# Recognition of a long helix in a YorD domain-containing protein

A long helix offers a binder no deep pocket, only a narrow, curved surface on which hydrophobic side chains lie among polar and charged ones. Such is the site on the target, the bacteriophage SP-beta YorD domain-containing protein from Bacilli. A 90-residue minibinder meets it with two helices joined by a loop. All structures and outcomes here come from computation, not from experiment.

Target sequence: MKVVYKSIKPYGFEQIILNNQENIPENCTEIKPPVPNWRPRFDFDKKQWVELATEEEKSGTAVDDIEDVDQLKQLNALLTKQLAISVQEQEKMQQMLAQLTMEVASIKNGGKSNE

Starting binder: SKLERIIEKIREAAEAQREEEEENRRLERQLDRQQRRVREFLERGPPYDPEELRELIEAVRNLIEALEAQIATPKAIGRQLDRIRRELRS

Backbone model:
């Protein structure tokens, strides 16, 4: 498996995973985007990532991103909590179903009937 | 008969449980994929693409709503099983 990065217009990238036999698609590069980046675009003539963000954009975007990133982190933590709750409820359902199945089997085999 | 009706209700609940389990596995796979996307996004570090960030927030929000709906179904089946249990013991 190999990793390539598709350069997106007007800026940005998308990580794509290829098998080793695949040709690298047009508009893709194996060169990893720099970290950090703001508005990266791959220059295919120079074979390098170019940062298109202005210094003003870097400062203002960073502040807004931090607040929204906190929201994303909080939502992601909530997602993990909701998964745990879902698993717990499913386990309760499975246990109750198993108990009922055993009770019915006991009644049929034990000879007690309300028929 | 009463016992035959109860057995059929248990079979219906068991079928609903199997369908619920399959749906839960599909949601778990979606959750794993989405959390990988979030992790990879955060690992790139600031500054973040505002459009990509907004899309991730919406996707996570949609998954939370799906999990909340998923939790409601097992609770409903559990209430049905409680009713069956009370009927069996009456």
């Amino acid at each position: 498996m190999k990793v390539v990065y598709k350069s997106i217009k007007p800026y940005g990238f998308e990580q794509i995973i290829l098998n080793n036999q695949e040709n690298i698609p047009e508009n893709c590069t194996e060169i990893k985007p720099p970290v950090p980046n703001w508005r990266p675009r791959f220059d295919f003539d120079k074979k390098q990532w170019v940062e298109l963000a202005t210094e003003e954009e870097k400062s203002g975007t960073a502040v807004d991103d931090i607040e929204d990133v906190d929201q994303l982190k909080q939502l992601n933590a909530l997602l993990t909590k909701q998964l745990a709750i879902s698993v717990q409820e499913q386990e309760k359902m499975q246990q109750m179903l198993a108990q009922l199945t055993m009770e019915v089997a006991s009644i049929k085999n034990g000879g007690k009937s309300n028929e | 008969s009463k016992l035959e009706r109860i057995i059929e209700k248990i079979r219906e609940a068991a079928e609903a449980q199997r369908e619920e389990e399959e749906e839960n596995r599909r949601l778990e796979r979606q959750l794993d994929r989405q959390q990988r996307r979030v992790r990879e996004f955060l690992e790139r570090g600031p500054p973040y693409d505002p459009e990509e960030l907004r899309e991730l927030i919406e996707a996570v929000r949609n998954l939370i709503e799906a999990l909340e709906a998923q939790i409601a179904t097992p609770k409903a089946i559990g209430r049905q099983l409680d009713r069956i249990r009370r009927e069996l013991r009456s």

Each design is made from, and compared with, the baseline: the best binder so far, initially the starting one. Residues belong to the binder unless assigned to the target.

1. Glutamate takes the place of Ile10, which lies in the first helix against target Leu100. This binder should bind about as avidly as the baseline, which stands. Glu10 still touches target Leu100 and hydrogen-bonds to target Thr101, perhaps compensating for its smaller hydrophobic surface.

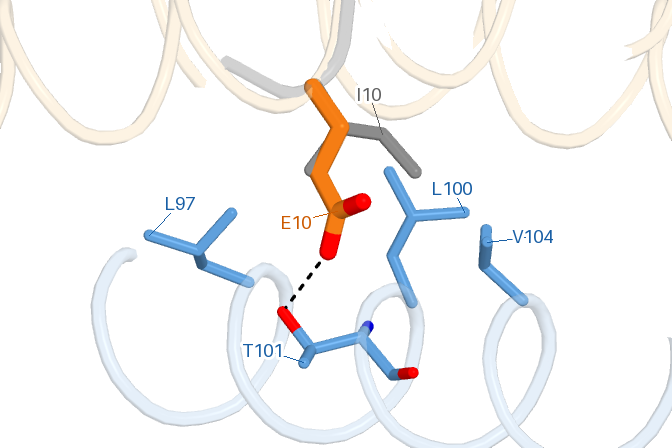
Glutamate (orange) in place of Ile10 (gray), with target Leu97, Leu100, Thr101 and Val104 in blue. Each close-up shows one of several predicted models, with close polar atoms joined by dashes; the description keeps to bonds found in a majority of the models.

2. Phenylalanine replaces Leu88, which meets target Glu103, Val104 and Ile107 from the end of the second helix. The mutation leaves predicted affinity essentially unchanged and is set aside. The ring keeps the same partners, so leucine apparently suffices.

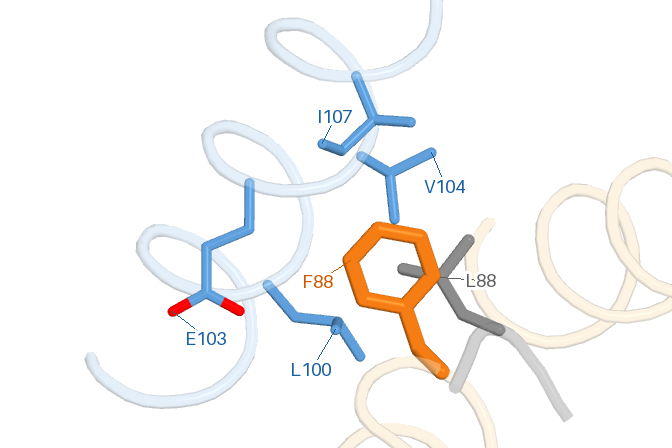
Phenylalanine in place of Leu88, with target Glu103, Val104 and Ile107.

3. Alanine replaces Leu3, threonine Ile10, glycine Leu42 and valine Ile84. Leu3 touches target Ile107, Leu42 touches target Lys73, and both isoleucines meet target Leu100. Under these mutations, computed affinity goes down, and the baseline stands. No reliable binding geometry emerges. Trimming several hydrophobic side chains is a plausible cause, but none can be singled out.

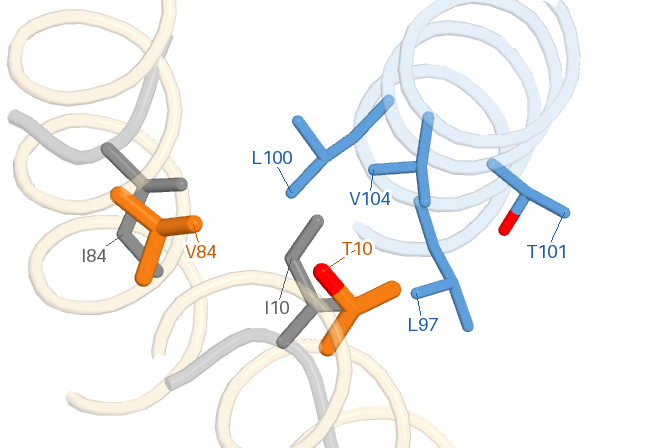
Threonine in place of Ile10 and valine in place of Ile84, with target Leu97, Leu100 and Val104.

4. Methionine replaces Gln17, a first-helix neighbor of target Met93. Against the baseline, the prediction is a tie, and glutamine stays. Met17 also reaches target Gln94 and Leu97, but the broader contact brings no evident benefit.

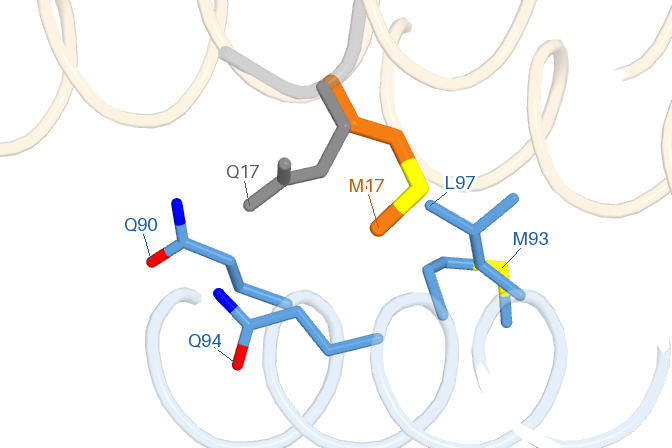
Methionine in place of Gln17, with target Met93, Gln94 and Leu97.

5. Leucine replaces Asp82, which rests on target Met96 from the second helix. Bearing this mutation, the binder is expected to bind with much the same strength, so aspartate stays. Leucine meets the same methionine, suggesting a position exposed enough to accept either charge or hydrocarbon.

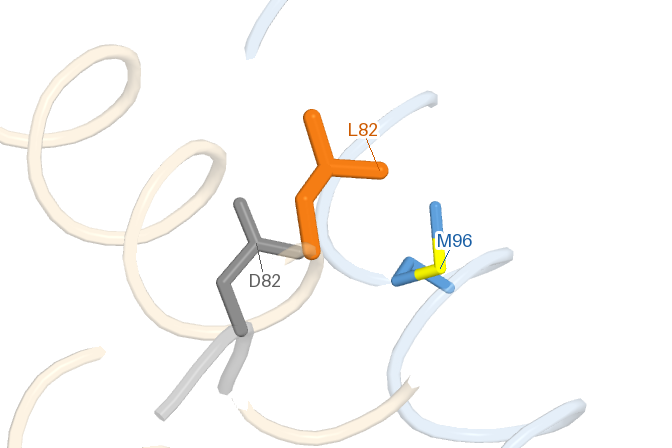
Leucine in place of Asp82, with target Met96.

6. Aspartate replaces Val38, leucine Pro47, phenylalanine Leu53 and lysine Arg85. Val38 contacts target Leu72 and Asn76; Pro47 grazes target Thr61; Leu53 covers target Asp68, Val69 and Leu72; Arg85 meets target Leu100. This variant may well bind far less tightly than the baseline, by the prediction, and is dropped. It cannot be placed confidently on the target. A carboxylate and a bulky ring near target Leu72 are both suspects, though neither is tested alone.

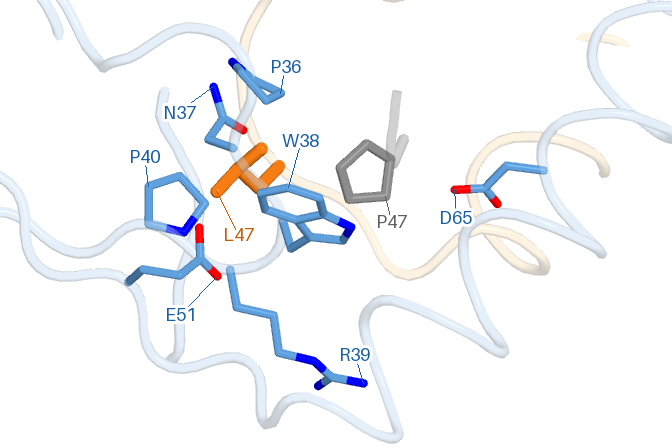
Leucine in place of Pro47, laid onto the earlier design's pose, with target Asn37, Trp38 and Asp65.

7. Tyrosine replaces Pro47, the loop residue that brushes target Thr61. The binder should bind about as avidly as the baseline, which is retained. Tyr47 finds no lasting partner, so its ring probably adds little buried surface.

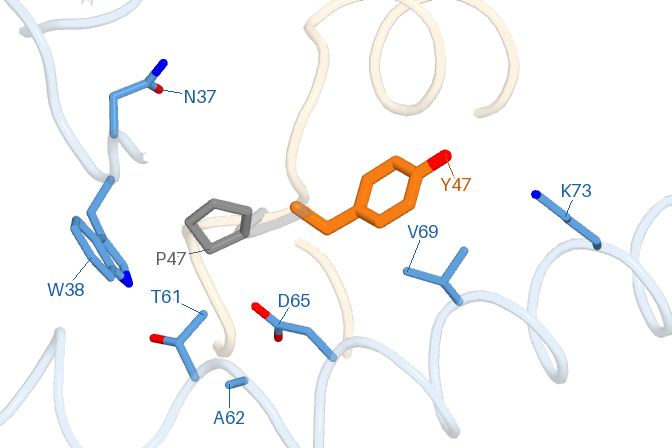
Tyrosine in place of Pro47, with target Trp38, Thr61 and Asp65.

8. Glutamate replaces Leu3, methionine Leu56, arginine Leu67 and valine Arg85. On the target, the old residues respectively touch Ile107, Leu72, the Gln82–Leu83 pair and Leu100. The combination lowers predicted affinity and is discarded. The model settles on no dependable complex. New charges facing hydrophobic target residues may be responsible, although the individual effects are unresolved.

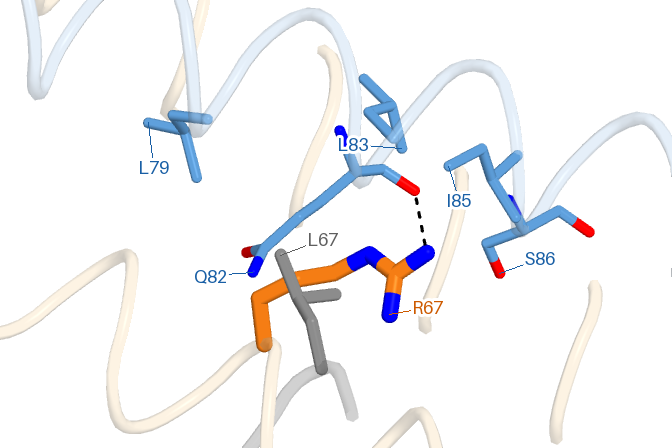
Arginine in place of Leu67, with target Leu79, Gln82 and Leu83.

9. Asparagine replaces Lys2, which sits at the start of the first helix without a stable target contact. Under this mutation, modelled affinity holds steady, and lysine stays. Asn2 is equally unengaged, which probably explains the indifference.

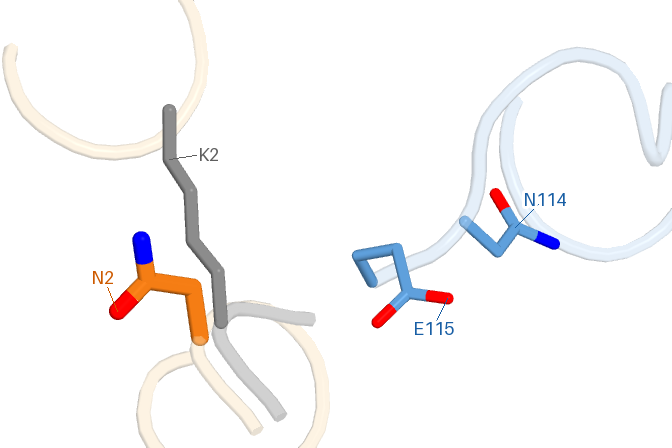
Asparagine in place of Lys2, with target Asn114 and Glu115.

10. Lysine replaces both Glu21 and Pro46, glutamate replaces Leu42, and methionine Ile64. Glu21 skims target Gln90 and Gln94, Pro46 has no steady partner, Leu42 meets target Lys73, and Ile64 spans target Leu75, Leu78 and Leu79. The computed comparison comes out even, and the baseline remains. Glu42 forms a salt bridge with target Lys73, Lys21 touches target Gln90 and Lys46 reaches target Ile66, while Met64 loses target Leu78. Gains and losses may cancel.

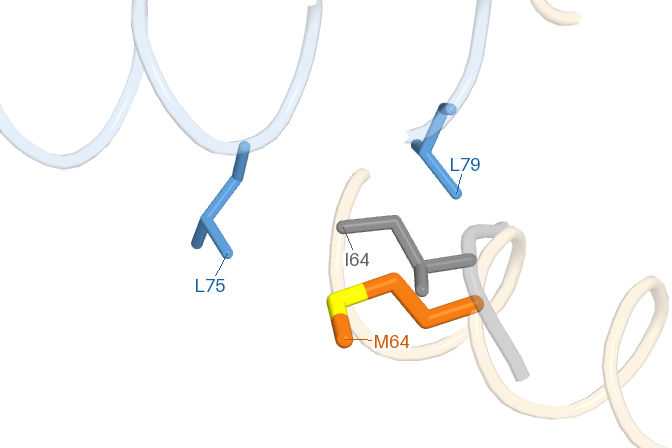
Methionine in place of Ile64, the old binder laid onto the new pose, with target Leu75 and Leu79.

11. Valine replaces Ala14, which faces target Leu97 from the first helix. With valine, the binder is predicted to bind with similar strength, and alanine stays. The larger side chain seems to fit but finds no further partner.

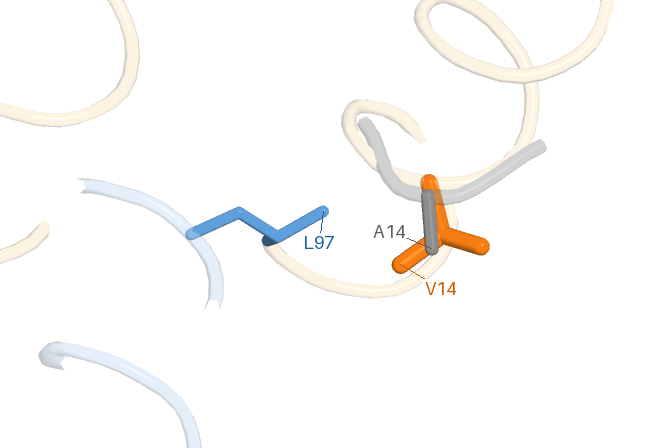
Valine in place of Ala14, with target Leu97.

12. Valine replaces Ile77, a second-helix contact of target Met93. Taken alone, this mutation is expected to leave binding about as tight, and it is not kept. Val77 still reaches the methionine, and contacts lost elsewhere, including Lys75 with target Glu89, appear to cost little.

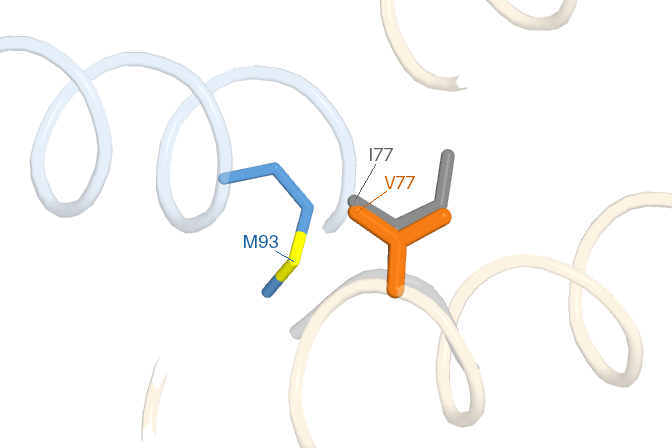
Valine in place of Ile77, the old binder laid onto the new pose, with target Met93.

13. Leucine alone replaces Pro47, which lightly touches target Thr61. This binder should bind about as avidly as the baseline, so proline stays. Leu47 lies against target Trp38 and Thr61 to no clear advantage. Its neutrality suggests that the loss in design 6 involves the other mutations.

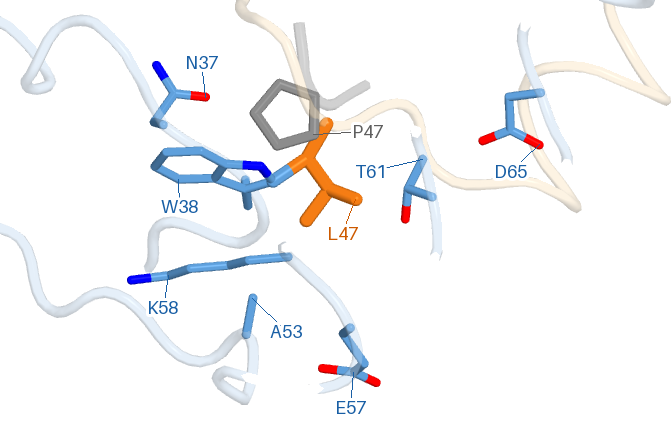
Leucine in place of Pro47, with target Trp38, Thr61 and Asp65.

14. Glycine replaces Val38, which bears on target Leu72 and Asn76 from the first helix. Under this mutation, predicted affinity goes up, and the design becomes the baseline. Gly38 makes no steady contact, but Leu42 now meets target Val69, Pro46 reaches target Trp38, and Gln17 hydrogen-bonds to the backbone of target Gln90. Other contacts lapse, including Phe41 with target Leu72. Although glycine usually destabilizes a helix, removing bulk here may let the partners settle together better.

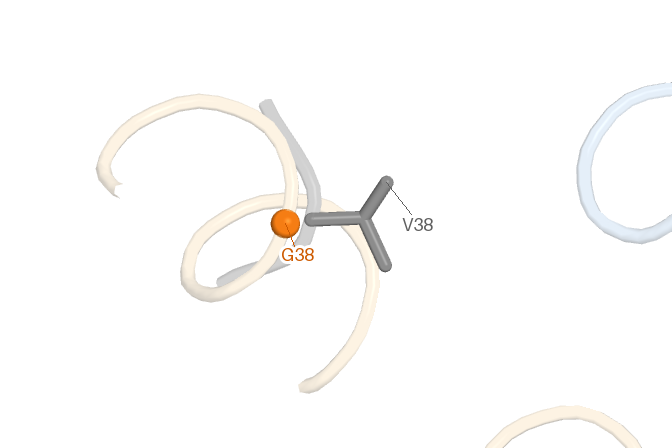
Glycine in place of Val38, the old binder laid onto the new pose, with no target residue near enough to draw.

15. Leucine replaces Val60, which in this baseline touches target Leu75 from the second helix. The computed comparison favors the mutant, making it the new baseline. Leu60 spans target Leu72, Leu75, Asn76 and Leu79, and Gln35 gains a hydrogen bond to target Asn76. The longer side chain probably fills space among the target's leucines.

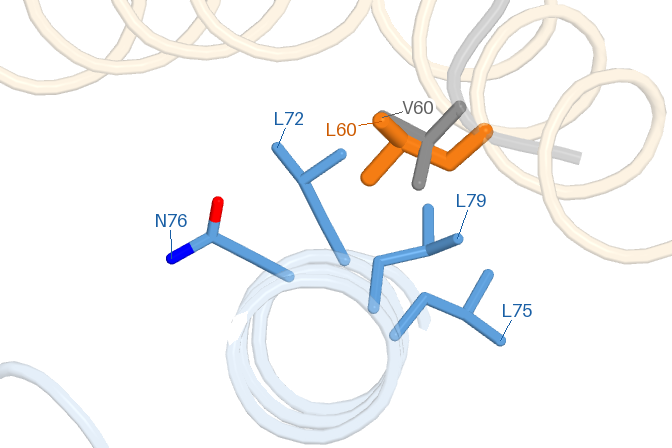
Leucine in place of Val60, with target Leu72, Leu75, Asn76 and Leu79.

16. Arginine replaces Leu53, seated early in the second helix against target Asp68, Val69 and Leu72. Bearing arginine, the binder is predicted to bind far less strongly, and leucine stays. No convincing bound arrangement is found. Burying a charge against valine and leucine probably costs more than the nearby aspartate could repay.

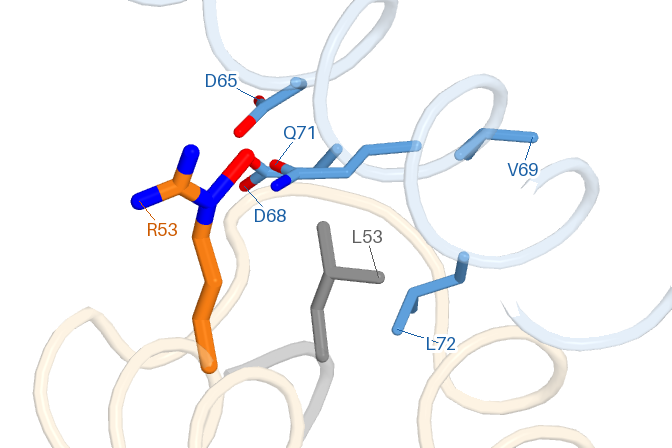
Arginine in place of Leu53, with target Asp68, Val69 and Leu72.

17. Tyrosine replaces Leu31, a first-helix contact of target Leu79. Taken alone, the mutation may well loosen binding, according to the model, and it is not kept. The binder shifts, with Tyr31 against target Asn76, Ala77 and Thr80, while Gln17 leaves target Met93 and Asn24 loses its hydrogen bond to target Ser86. The ring seems to lack room in this setting.

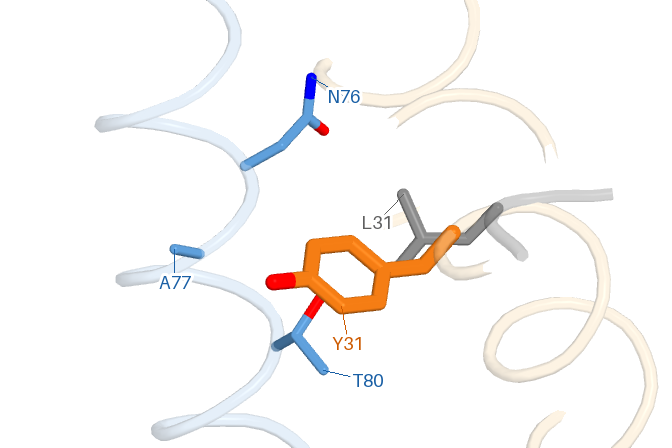
Tyrosine in place of Leu31, the old binder laid onto the new pose, with target Asn76, Ala77 and Thr80.

18. Valine returns in place of Gly38, which has no steady target partner. The binder should bind less avidly than the baseline, so glycine stays. Val38 and Phe41 both regain target Leu72, and contacts alone therefore do not explain the loss. As in design 14, bulk here may hinder the overall fit.

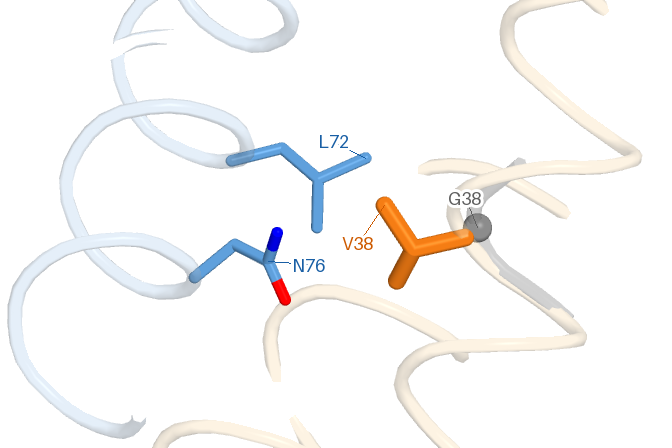
Valine in place of Gly38, with target Leu72 and Asn76.

19. Alanine replaces Glu20, tyrosine Leu31, valine Leu60 and leucine Pro74. Glu20 makes a backbone hydrogen bond to target Gln90, Leu31 touches target Leu79, Leu60 spans target Leu72, Leu75, Asn76 and Leu79, and Pro74 lacks a steady contact. This binder should bind more avidly than the baseline, and it takes over. Leu74 covers target Ser86, Glu89, Gln90 and Met93, and losing proline may also steady the second helix. Tyr31 lies against target Leu79, Thr80 and Leu83, hydrogen-bonding to the threonine. Val60 holds target Leu75 and Leu79, while Ala20 has no lasting partner. The smaller valine may give tyrosine the room it seems to lack in design 17, but no single mutation can be credited.

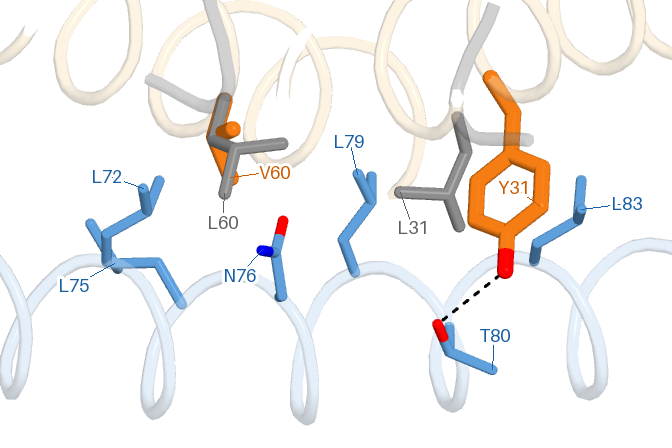
Valine in place of Leu60 and tyrosine in place of Leu31, with target Leu75, Leu79, Thr80 and Leu83.

Design 19 is the best overall, with a confidently modelled interface and far better predicted binding than the start. It differs from the starting binder by Ala20, Tyr31, Gly38 and Leu74.

Final binder: SKLERIIEKIREAAEAQREAEEENRRLERQYDRQQRRGREFLERGPPYDPEELRELIEAVRNLIEALEAQIATLKAIGRQLDRIRRELRS

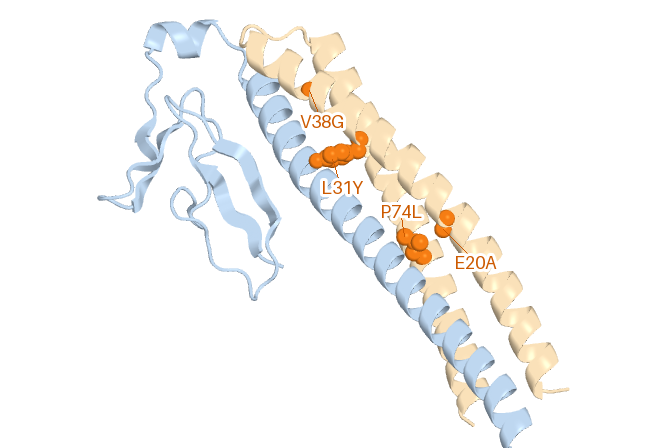
The final complex, target pale blue and binder pale orange, with side chains that differ from the start as orange spheres.

The predictions favor a long hydrophobic seam, carried mainly by the binder's second helix. Leu53, Leu56, Ile57, Val60, Leu63, Ile64 and Leu67 cover the target from Val69 to Leu83, while Leu74, Ile77, Leu81, Ile84 and Leu88 continue from target Met93 to Ile107. Polar groups line the seam, with Glu21 bonding to target Gln94, Asn24 to target Ser86 and Gln90, and Arg89 to target Glu103.

Side-chain size appears to matter most opposite target Leu72 to Leu83. There the models prefer glycine to valine at binder position 38, and either leucines at both 31 and 60 or, better, Tyr31 with Val60 in the company of Ala20 and Leu74. The larger or more hydrophobic residues tried at binder positions 14, 17, 47, 82 and 88 offer no predicted gain. The changes to avoid are arginine at 53, tyrosine at 31 alongside Leu60, and shortening or charging several hydrophobic contacts at once.